# Designing a minibinder against Cas4

The target is the CRISPR-associated protein Cas4 from Thermoprotei.

Target sequence: MPEQKITKILYDYKLEEFVKRLEELQNPSVYYVSDLIYCPWKRYFRLRFPYLTFTFEPLAVMGELVHRGLQGILVEKGFQPEYEVSRTIRVNNEEVIIKGRIDAYKPGELVEIKTSRGYTDSLPYPHHLLQVKLYMELTNVEKATLIYVSSDKIIEYDVKLDEPVLEKLLQETMNLSVAPRWDWECRSCVFYKICPHRINK

Starting binder sequence: SNLLRNLIKEIAELKEVPPEKKVQSLKNMLKGYMGFSDPKIRKEFTEELLELFKEGRQTPERVDEIFDKYERRSQ

Computed backbone of the complex, before any changes:
């Protein structure tokens, strides 16, 4: 039986990256863009049980490899891959830090890459649009592309930021006032079994 | 290295998490684990570790014992 040495490299890489982030993932002052576009209770449980969030899923690994490939092409066009953004803001006499990582960024323009295994006739998905709008608000860019790469299609959308979204989403997340944010979230949530607010849909 | 071992020991000590969630988390994180090149050893390691957690007997020391046992068998 062949040794799975490449799989071991991938697994160890994912585990090392996760462990490096563990301390930051427990910082209650930090709100990631992903926290703001998903269920507030997901962040709540992540802060308490970050150890439960490590997974190694083949489809997620495949999606990351597609990201890296497209990002590599975009570098030749002046984009910076995995561009980190941070903003400190004061809410109710409390300082909070908004953090995000944009797939591809250059001055005046950003690209968010999504991978999908299959059928996508309801694109673009609202939570993906929200993610891009948050990036646009955090960077003040007006040109943003949301691109979907799947086994049978490559589709992109120009995204416009008509009104700010950050303050509303942050307040909802800080106050745990939306649960879930999207009616489909709970069935794929890593905290489903321990969440008192879960819906069965 | 010891990264996965330490992570599992942290999970073993979580008091607020029900056993079935700990077991589910271990299944998810062990799914692609290749710390033992022999698939028979990996299977037995995974089963013994999951059984420890299913029975509620998990401690950092018992997690270490299981890792050490299967590391010796891999030599």
């Amino acid at each position: 039986m062949p040794e799975q040495k490449i799989t071991k490299i991938l697994y160890d890489y994912k585990l090392e990256e996760f462990v490096k982030r563990l301390e930051e993932l427990q910082n209650p002052s930090v709100y990631y863009v992903s926290d703001l576009i998903y269920c507030p209770w997901k962040r709540y449980f992540r802060l308490r049980f970050p150890y439960l969030t490590f997974t190694f899923e083949p489809l997620a690994v495949m999606g990351e490899l597609v990201h890296r490939g497209l990002q590599g092409i975009l570098v030749e066009k002046g984009f910076q891959p995995e561009y980190e953004v941070s903003r400190t803001i004061r809410v109710n006499n409390e300082e909070v830090i908004i953090k995000g990582r944009i797939d591809a960024y250059k001055p005046g323009e950003l690209v968010e890459i999504k991978t999908s295994r299959g059928y996508t006739d309801s694109l673009p998905y609202p939570h993906h649009l929200l993610q891009v709008k948050l990036y646009m608000e955090l960077t003040n860019v007006e040109k943003a592309t949301l691109i979907y790469v799947s086994s049978d299609k490559i589709i992109e959308y120009d995204v416009k930021l008509d009104e700010p979204v950050l303050e509303k989403l942050l307040q909802e997340t800080m106050n745990l006032s939306v649960a879930p944010r999207w009616d489909w979230e709970c069935r794929s949530c890593v905290f489903y079994k321990i969440c008192p607010h879960r819906i069965n849909k | 290295s010891n990264l996965l071992r330490n992570l599992i020991k942290e999970i073993a000590e979580l008091k607020e998490v029900p056993p079935e969630k700990k077991v589910q988390s271990l299944k998810n994180m062990l799914k692609g684990y290749m710390g033992f090149s022999d698939p028979k050893i990996r299977k037995e390691f995974t089963e013994e570790l999951l059984e420890l957690f299913k029975e509620g007997r998990q401690t950092p020391e018992r997690v270490d014992e299981i890792f050490d046992k299967y590391e010796r068998r891999s030599q």

All structures and binding outcomes here are predicted by computation, and none is measured.

## Trial 1: Leu4 and Met29

The binder receives lysine in place of Leu4 and histidine in place of Met29. Computed binding goes down sharply against the starting design, which is the reference.

In the reference, Leu4 in the first helix grazes the target's Tyr11 and Leu15. Met29, in the second helix, packs against target Phe54 and hydrogen-bonds through its backbone to Tyr11. The variant has no reliable pose. More polar side chains may suit this hydrophobic surface poorly.

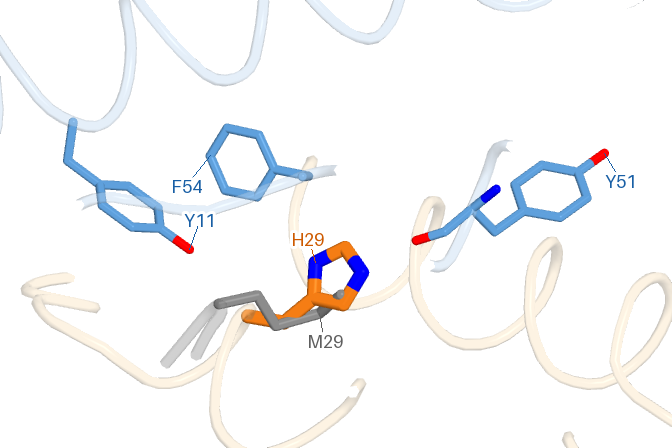
Histidine (orange) in place of Met29 (gray) near target Tyr11, Tyr51 and Phe54 (blue), with the variant overlaid on the earlier pose. Dashes in these pictures mark polar contacts in a single prediction; the text counts only contacts that most of the models share.

## Trial 2: Leu7 and Leu30

With tyrosine in place of Leu7 and proline in place of Leu30, computed binding goes far down.

Leu7 normally rests against the target's Phe18 and Tyr51, while Leu30 only brushes Tyr11. The variant cannot be placed with confidence. Tyrosine may crowd the aromatic patch, or proline may distort the second helix.

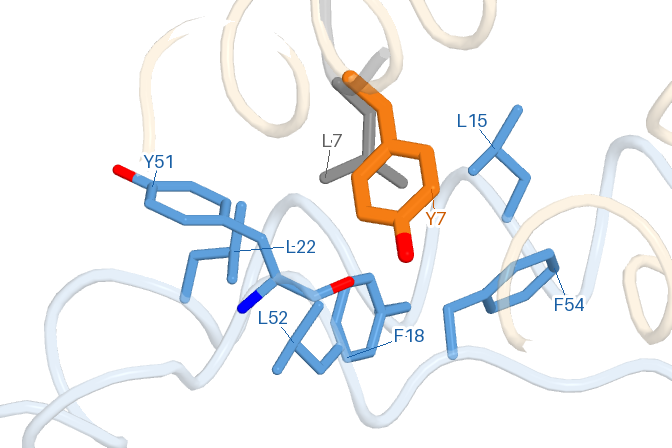
Tyrosine in place of Leu7, overlaid on the earlier pose near target Phe18, Tyr51 and Leu52.

## Trial 3: Glu20 and Gly32

This trial puts tyrosine in place of Glu20 and alanine in place of Gly32. Computed binding goes down steeply.

Both original residues make only glancing contact: Glu20 with target Lys193, and the loop residue Gly32 with Thr7, Tyr11 and Phe56. No dependable pose emerges. Losing a charge attraction could matter, as could stiffening the loop.

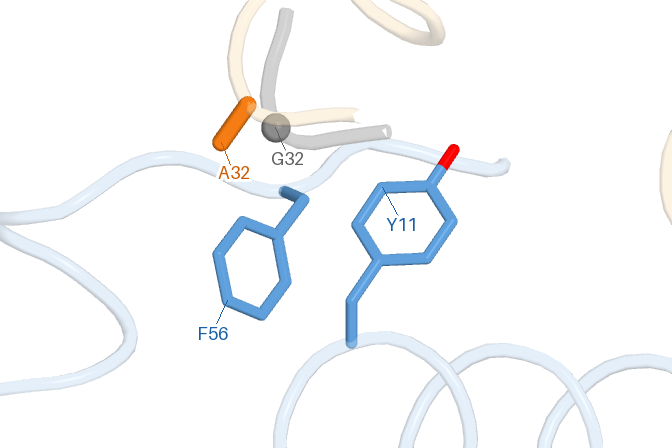
Alanine in place of Gly32, with target Tyr11 and Phe56.

## Trial 4: Leu4 and Leu7

Tryptophan in place of Leu4, together with valine in place of Leu7, sends computed binding a long way down.

The pose is again uncertain, although both replacements are hydrophobic, so shape may matter too. Tryptophan could be too bulky beside the target's Tyr11 and Leu15, or valine too short to reach Phe18 and Tyr51.

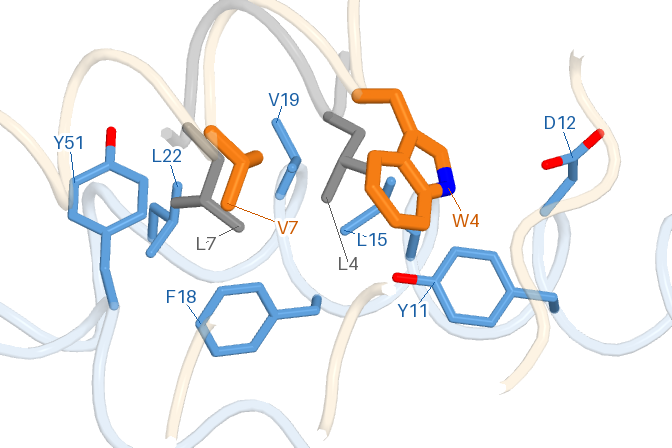
Tryptophan in place of Leu4 and valine in place of Leu7, with target Tyr11, Leu15, Phe18 and Tyr51.

## Trial 5: Glu10 and Met34

The mutations are arginine in place of Glu10 and alanine in place of Met34. Computed binding holds about level, and neither is kept.

Arg10 preserves the packing on target Tyr51 and adds a hydrogen bond to it. In the loop, Met34 lies against the target's Gln4, Thr7 and Lys8, whereas alanine reaches only Lys8. Binder Arg42 gains a hydrogen bond to Gln4. Gains and losses may cancel.

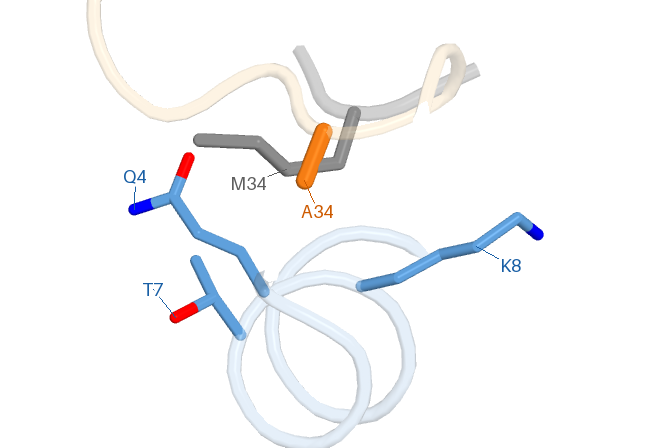
Alanine in place of Met34, with target Gln4, Thr7 and Lys8.

## Trial 6: Leu3

Methionine in place of Leu3 leaves computed binding essentially unchanged.

Both side chains pack against the target's Leu15, Glu16 and Val19, so a flexible hydrophobic residue of similar size seems an adequate substitute. The reference retains leucine.

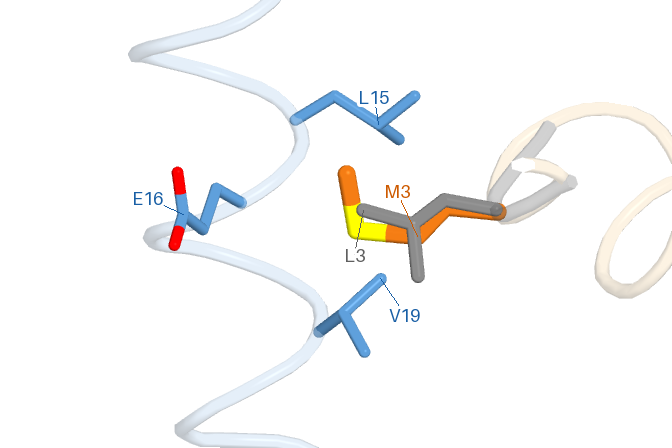
Methionine in place of Leu3, with target Leu15, Glu16 and Val19.

## Trial 7: Glu10 and Met29

Arginine in place of Glu10 now accompanies tryptophan in place of Met29. Computed binding goes up, and this variant becomes the reference.

Arg10 again hydrogen-bonds to target Tyr51. Trp29 keeps methionine's contacts and adds a hydrogen bond to the backbone of target Phe54, while binder Asn28 bonds to Glu57 and the Phe56 backbone. These polar gains may outweigh the packing that binder Ile11 loses on Tyr51 and Leu52, and Leu14 on Leu52. Neither mutation can be credited alone.

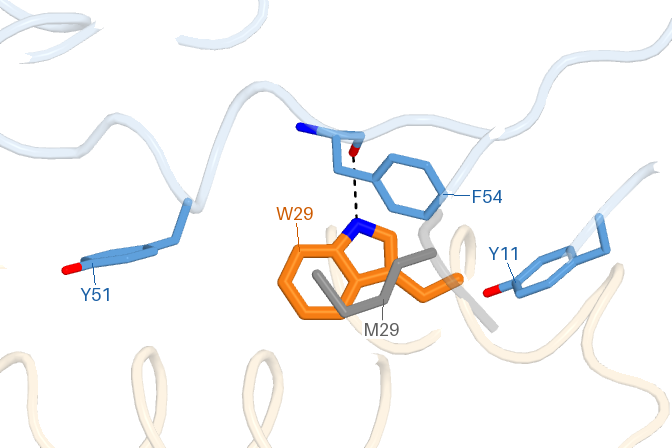
Tryptophan in place of Met29, with target Tyr11, Tyr51 and Phe54.

## Trial 8: Met34 and Ser37

Given glutamine in place of Met34 and asparagine in place of Ser37, the design sees its computed binding go down.

Gln34 retains methionine's partners, reaches target Glu3 and hydrogen-bonds to the Gln4 backbone. Ser37 hardly meets Glu3, whereas Asn37 packs on target Met1 and bonds to the Pro2 backbone. Binder Leu7 gains contact with Leu15, and Gln24 loses Lys193. These mostly added contacts do not explain the decline.

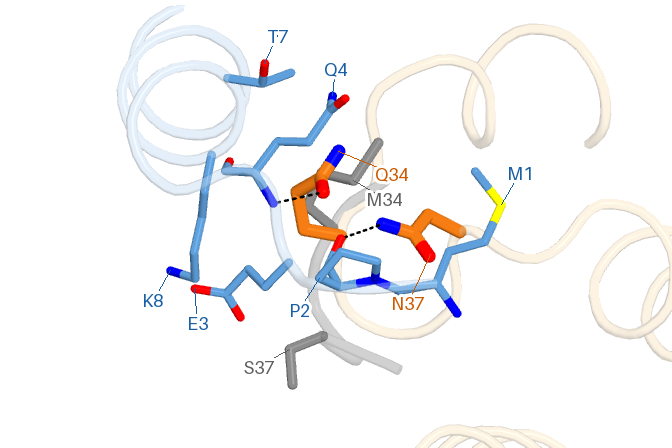
Glutamine in place of Met34 and asparagine in place of Ser37, with target Met1, Pro2, Glu3 and Gln4.

## Trial 9: Lys21

Computed binding stays about the same with glutamine in place of Lys21, and the mutation is set aside.

From the second helix, Lys21 packs against the target's Leu52, Lys193 and Ile194 and hydrogen-bonds to the Val190 backbone. Glutamine keeps only the bond, and binder Gln24 loses touch with Lys193. Removing a positive charge near Lys193 may offset the lost packing.

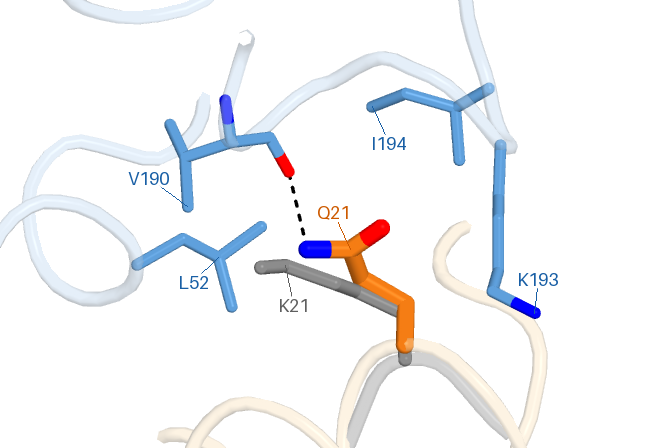
Glutamine in place of Lys21, with target Leu52, Val190, Lys193 and Ile194.

## Trial 10: Glu20

With lysine in place of Glu20, computed binding goes down.

Either residue only skims target Lys193, but charges act at a distance, so attraction probably turns into repulsion. Binder Gln24 also loses its packing on Lys193, though Lys21 picks up packing on Val190.

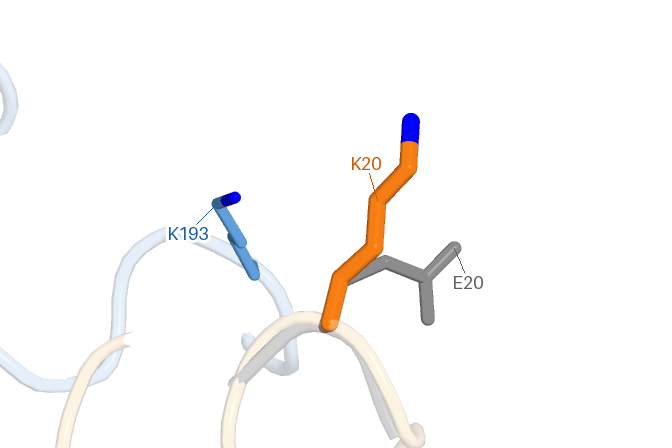
Lysine in place of Glu20, with target Lys193.

## Trial 11: Lys21 and Trp29

Here the binder takes glutamine in place of Lys21 and methionine in place of Trp29. Computed binding goes up, giving a new reference that still carries Arg10.

Gln21 keeps the bond to the target's Val190 backbone and packs on Lys193 and Ile194, though not Leu52. The hydrogen bonds gained in trial 7 by binder residues 28 and 29 disappear, as does Leu7's contact with Phe54. However, Ile11 and Leu14 recover their lost packing in the Tyr51 and Leu52 patch. Since glutamine alone was neutral, methionine appears the better partner for it, perhaps by letting that packing return.

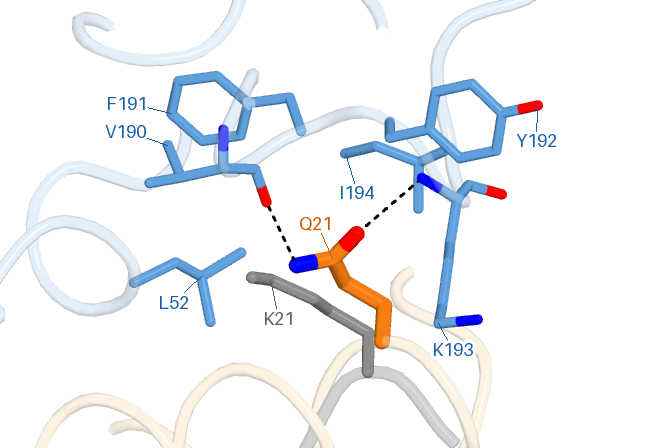
Glutamine in place of Lys21, with target Val190, Lys193 and Ile194.

## Trial 12: Leu3 and Leu4

Lysine in place of Leu3 and asparagine in place of Leu4 drive computed binding far down.

Lys3 still meets the target's Leu15 and Glu16 but loses Val19, and Asn4 remains marginal beside Tyr11 and Leu15. The binder shifts, and its Ile11, Leu14 and Val17 all leave target Leu52. The leucine pair probably helps seat the first helix.

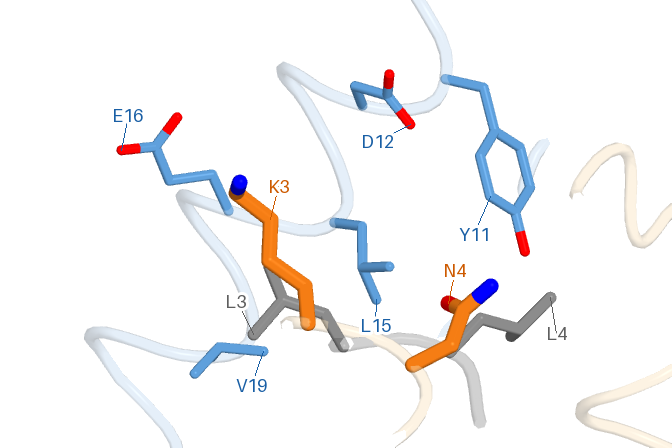
Lysine in place of Leu3 and asparagine in place of Leu4, with target Tyr11, Leu15, Glu16 and Val19.

## Trial 13: Gln21 and Ser37

This variant has arginine in place of Gln21 and histidine in place of Ser37. Its computed binding goes down.

Arg21 keeps the target's Val190 and Ile194 as partners, adds packing and a backbone hydrogen bond at Leu52, and leaves Lys193. Binder Ser25 loses contact with Leu52, while His37 merely grazes target Pro2 and Glu3. A positive charge near Lys193 may be costly, but histidine's share is unknown.

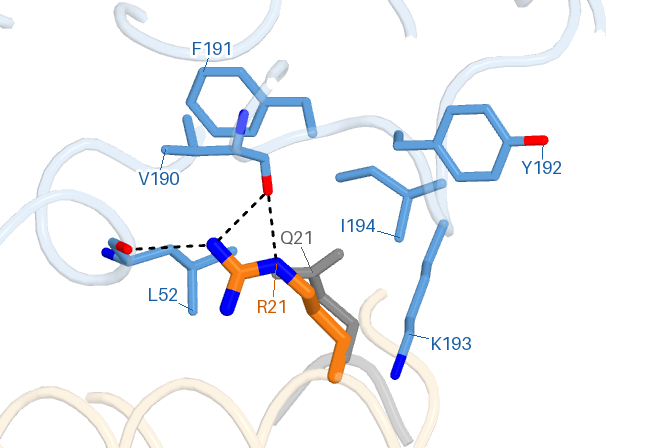
Arginine in place of Gln21, with target Leu52, Val190, Lys193 and Ile194.

## Trial 14: Leu14

Alanine in place of Leu14 makes computed binding go up, and the mutation joins the reference.

In the loop after the first helix, leucine packs on the target's Phe49 and Leu52, whereas alanine rests on Tyr51. Binder Gln21 gains packing on Phe191 and a hydrogen bond to the Ile194 backbone, although Arg10 loses its bond to Tyr51. The smaller side chain plausibly lets this region settle closer.

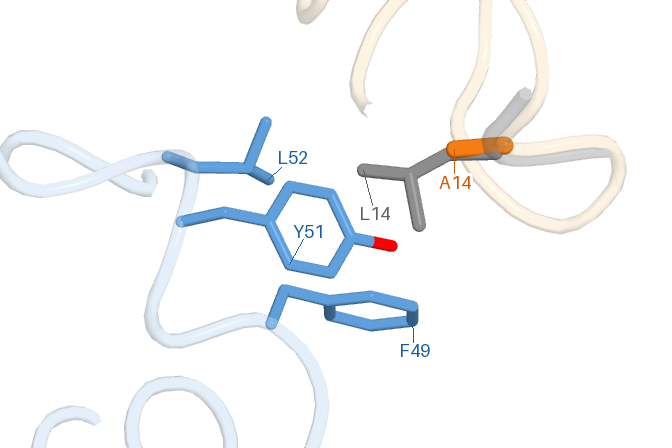
Alanine in place of Leu14, with target Phe49, Tyr51 and Leu52.

## Trial 15: Ile11 and Lys31

When the binder has phenylalanine in place of Ile11 and leucine in place of Lys31, computed binding goes down heavily.

Phe11 still packs on the target's Tyr51 and Leu52, but Leu31 cannot form lysine's salt bridge with Glu57 and barely meets the target. Binder Arg10 leaves Tyr51, and Gln21 loses Phe191 and a bond to the Lys193 backbone, though Leu4 gains packing on Leu15. The missing charge, the larger ring or both could be responsible.

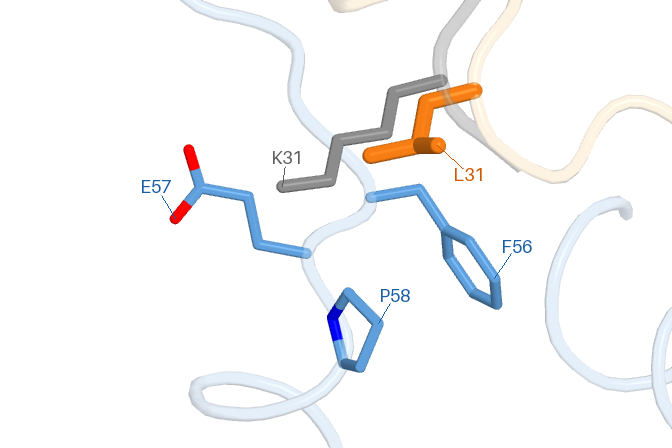
Leucine in place of Lys31, with target Phe56, Glu57 and Pro58.

## What Cas4 wants from a binder

The best design comes from trial 14 and differs from the start by Arg10, Ala14 and Gln21. Its computed binding is far higher, and its interface is predicted with confidence.

Final binder sequence: SNLLRNLIKRIAEAKEVPPEQKVQSLKNMLKGYMGFSDPKIRKEFTEELLELFKEGRQTPERVDEIFDKYERRSQ

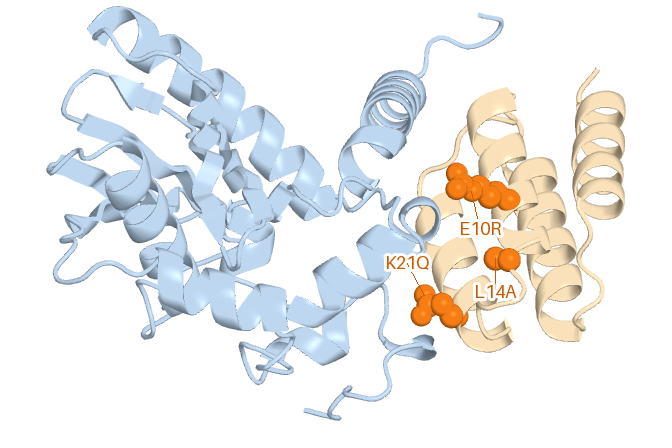
The final complex, with the target pale blue, the binder pale orange and the side chains that differ from the start as orange spheres.

The predictions favor medium-sized hydrophobic residues along the binder's first helix: leucine or methionine at 3 against target Leu15 and Val19, Leu7 against Phe18 and Tyr51, and Ile11 against Tyr51 and Leu52. Arg10 and a small residue at 14 flank Tyr51, while Val17 covers Phe49 and Leu52.

Near target Lys193, they favor acidic Glu20 and neutral Gln21, which hydrogen-bonds to the backbone of Val190, Lys193 and Ile194. Farther along the binder, Met29 packs on target Leu52 and Phe54, Lys31 pairs with Glu57, Tyr33 lies on Tyr11, and Met34 meets Thr7 and Lys8.

The clearest thing to avoid is a positive charge at binder position 20. Paired mutations also caution against polar residues at 3 and 4, size changes at 4, 7 and 11, larger residues at 37, and replacing Leu30, Lys31 or Gly32, though none of these effects is isolated.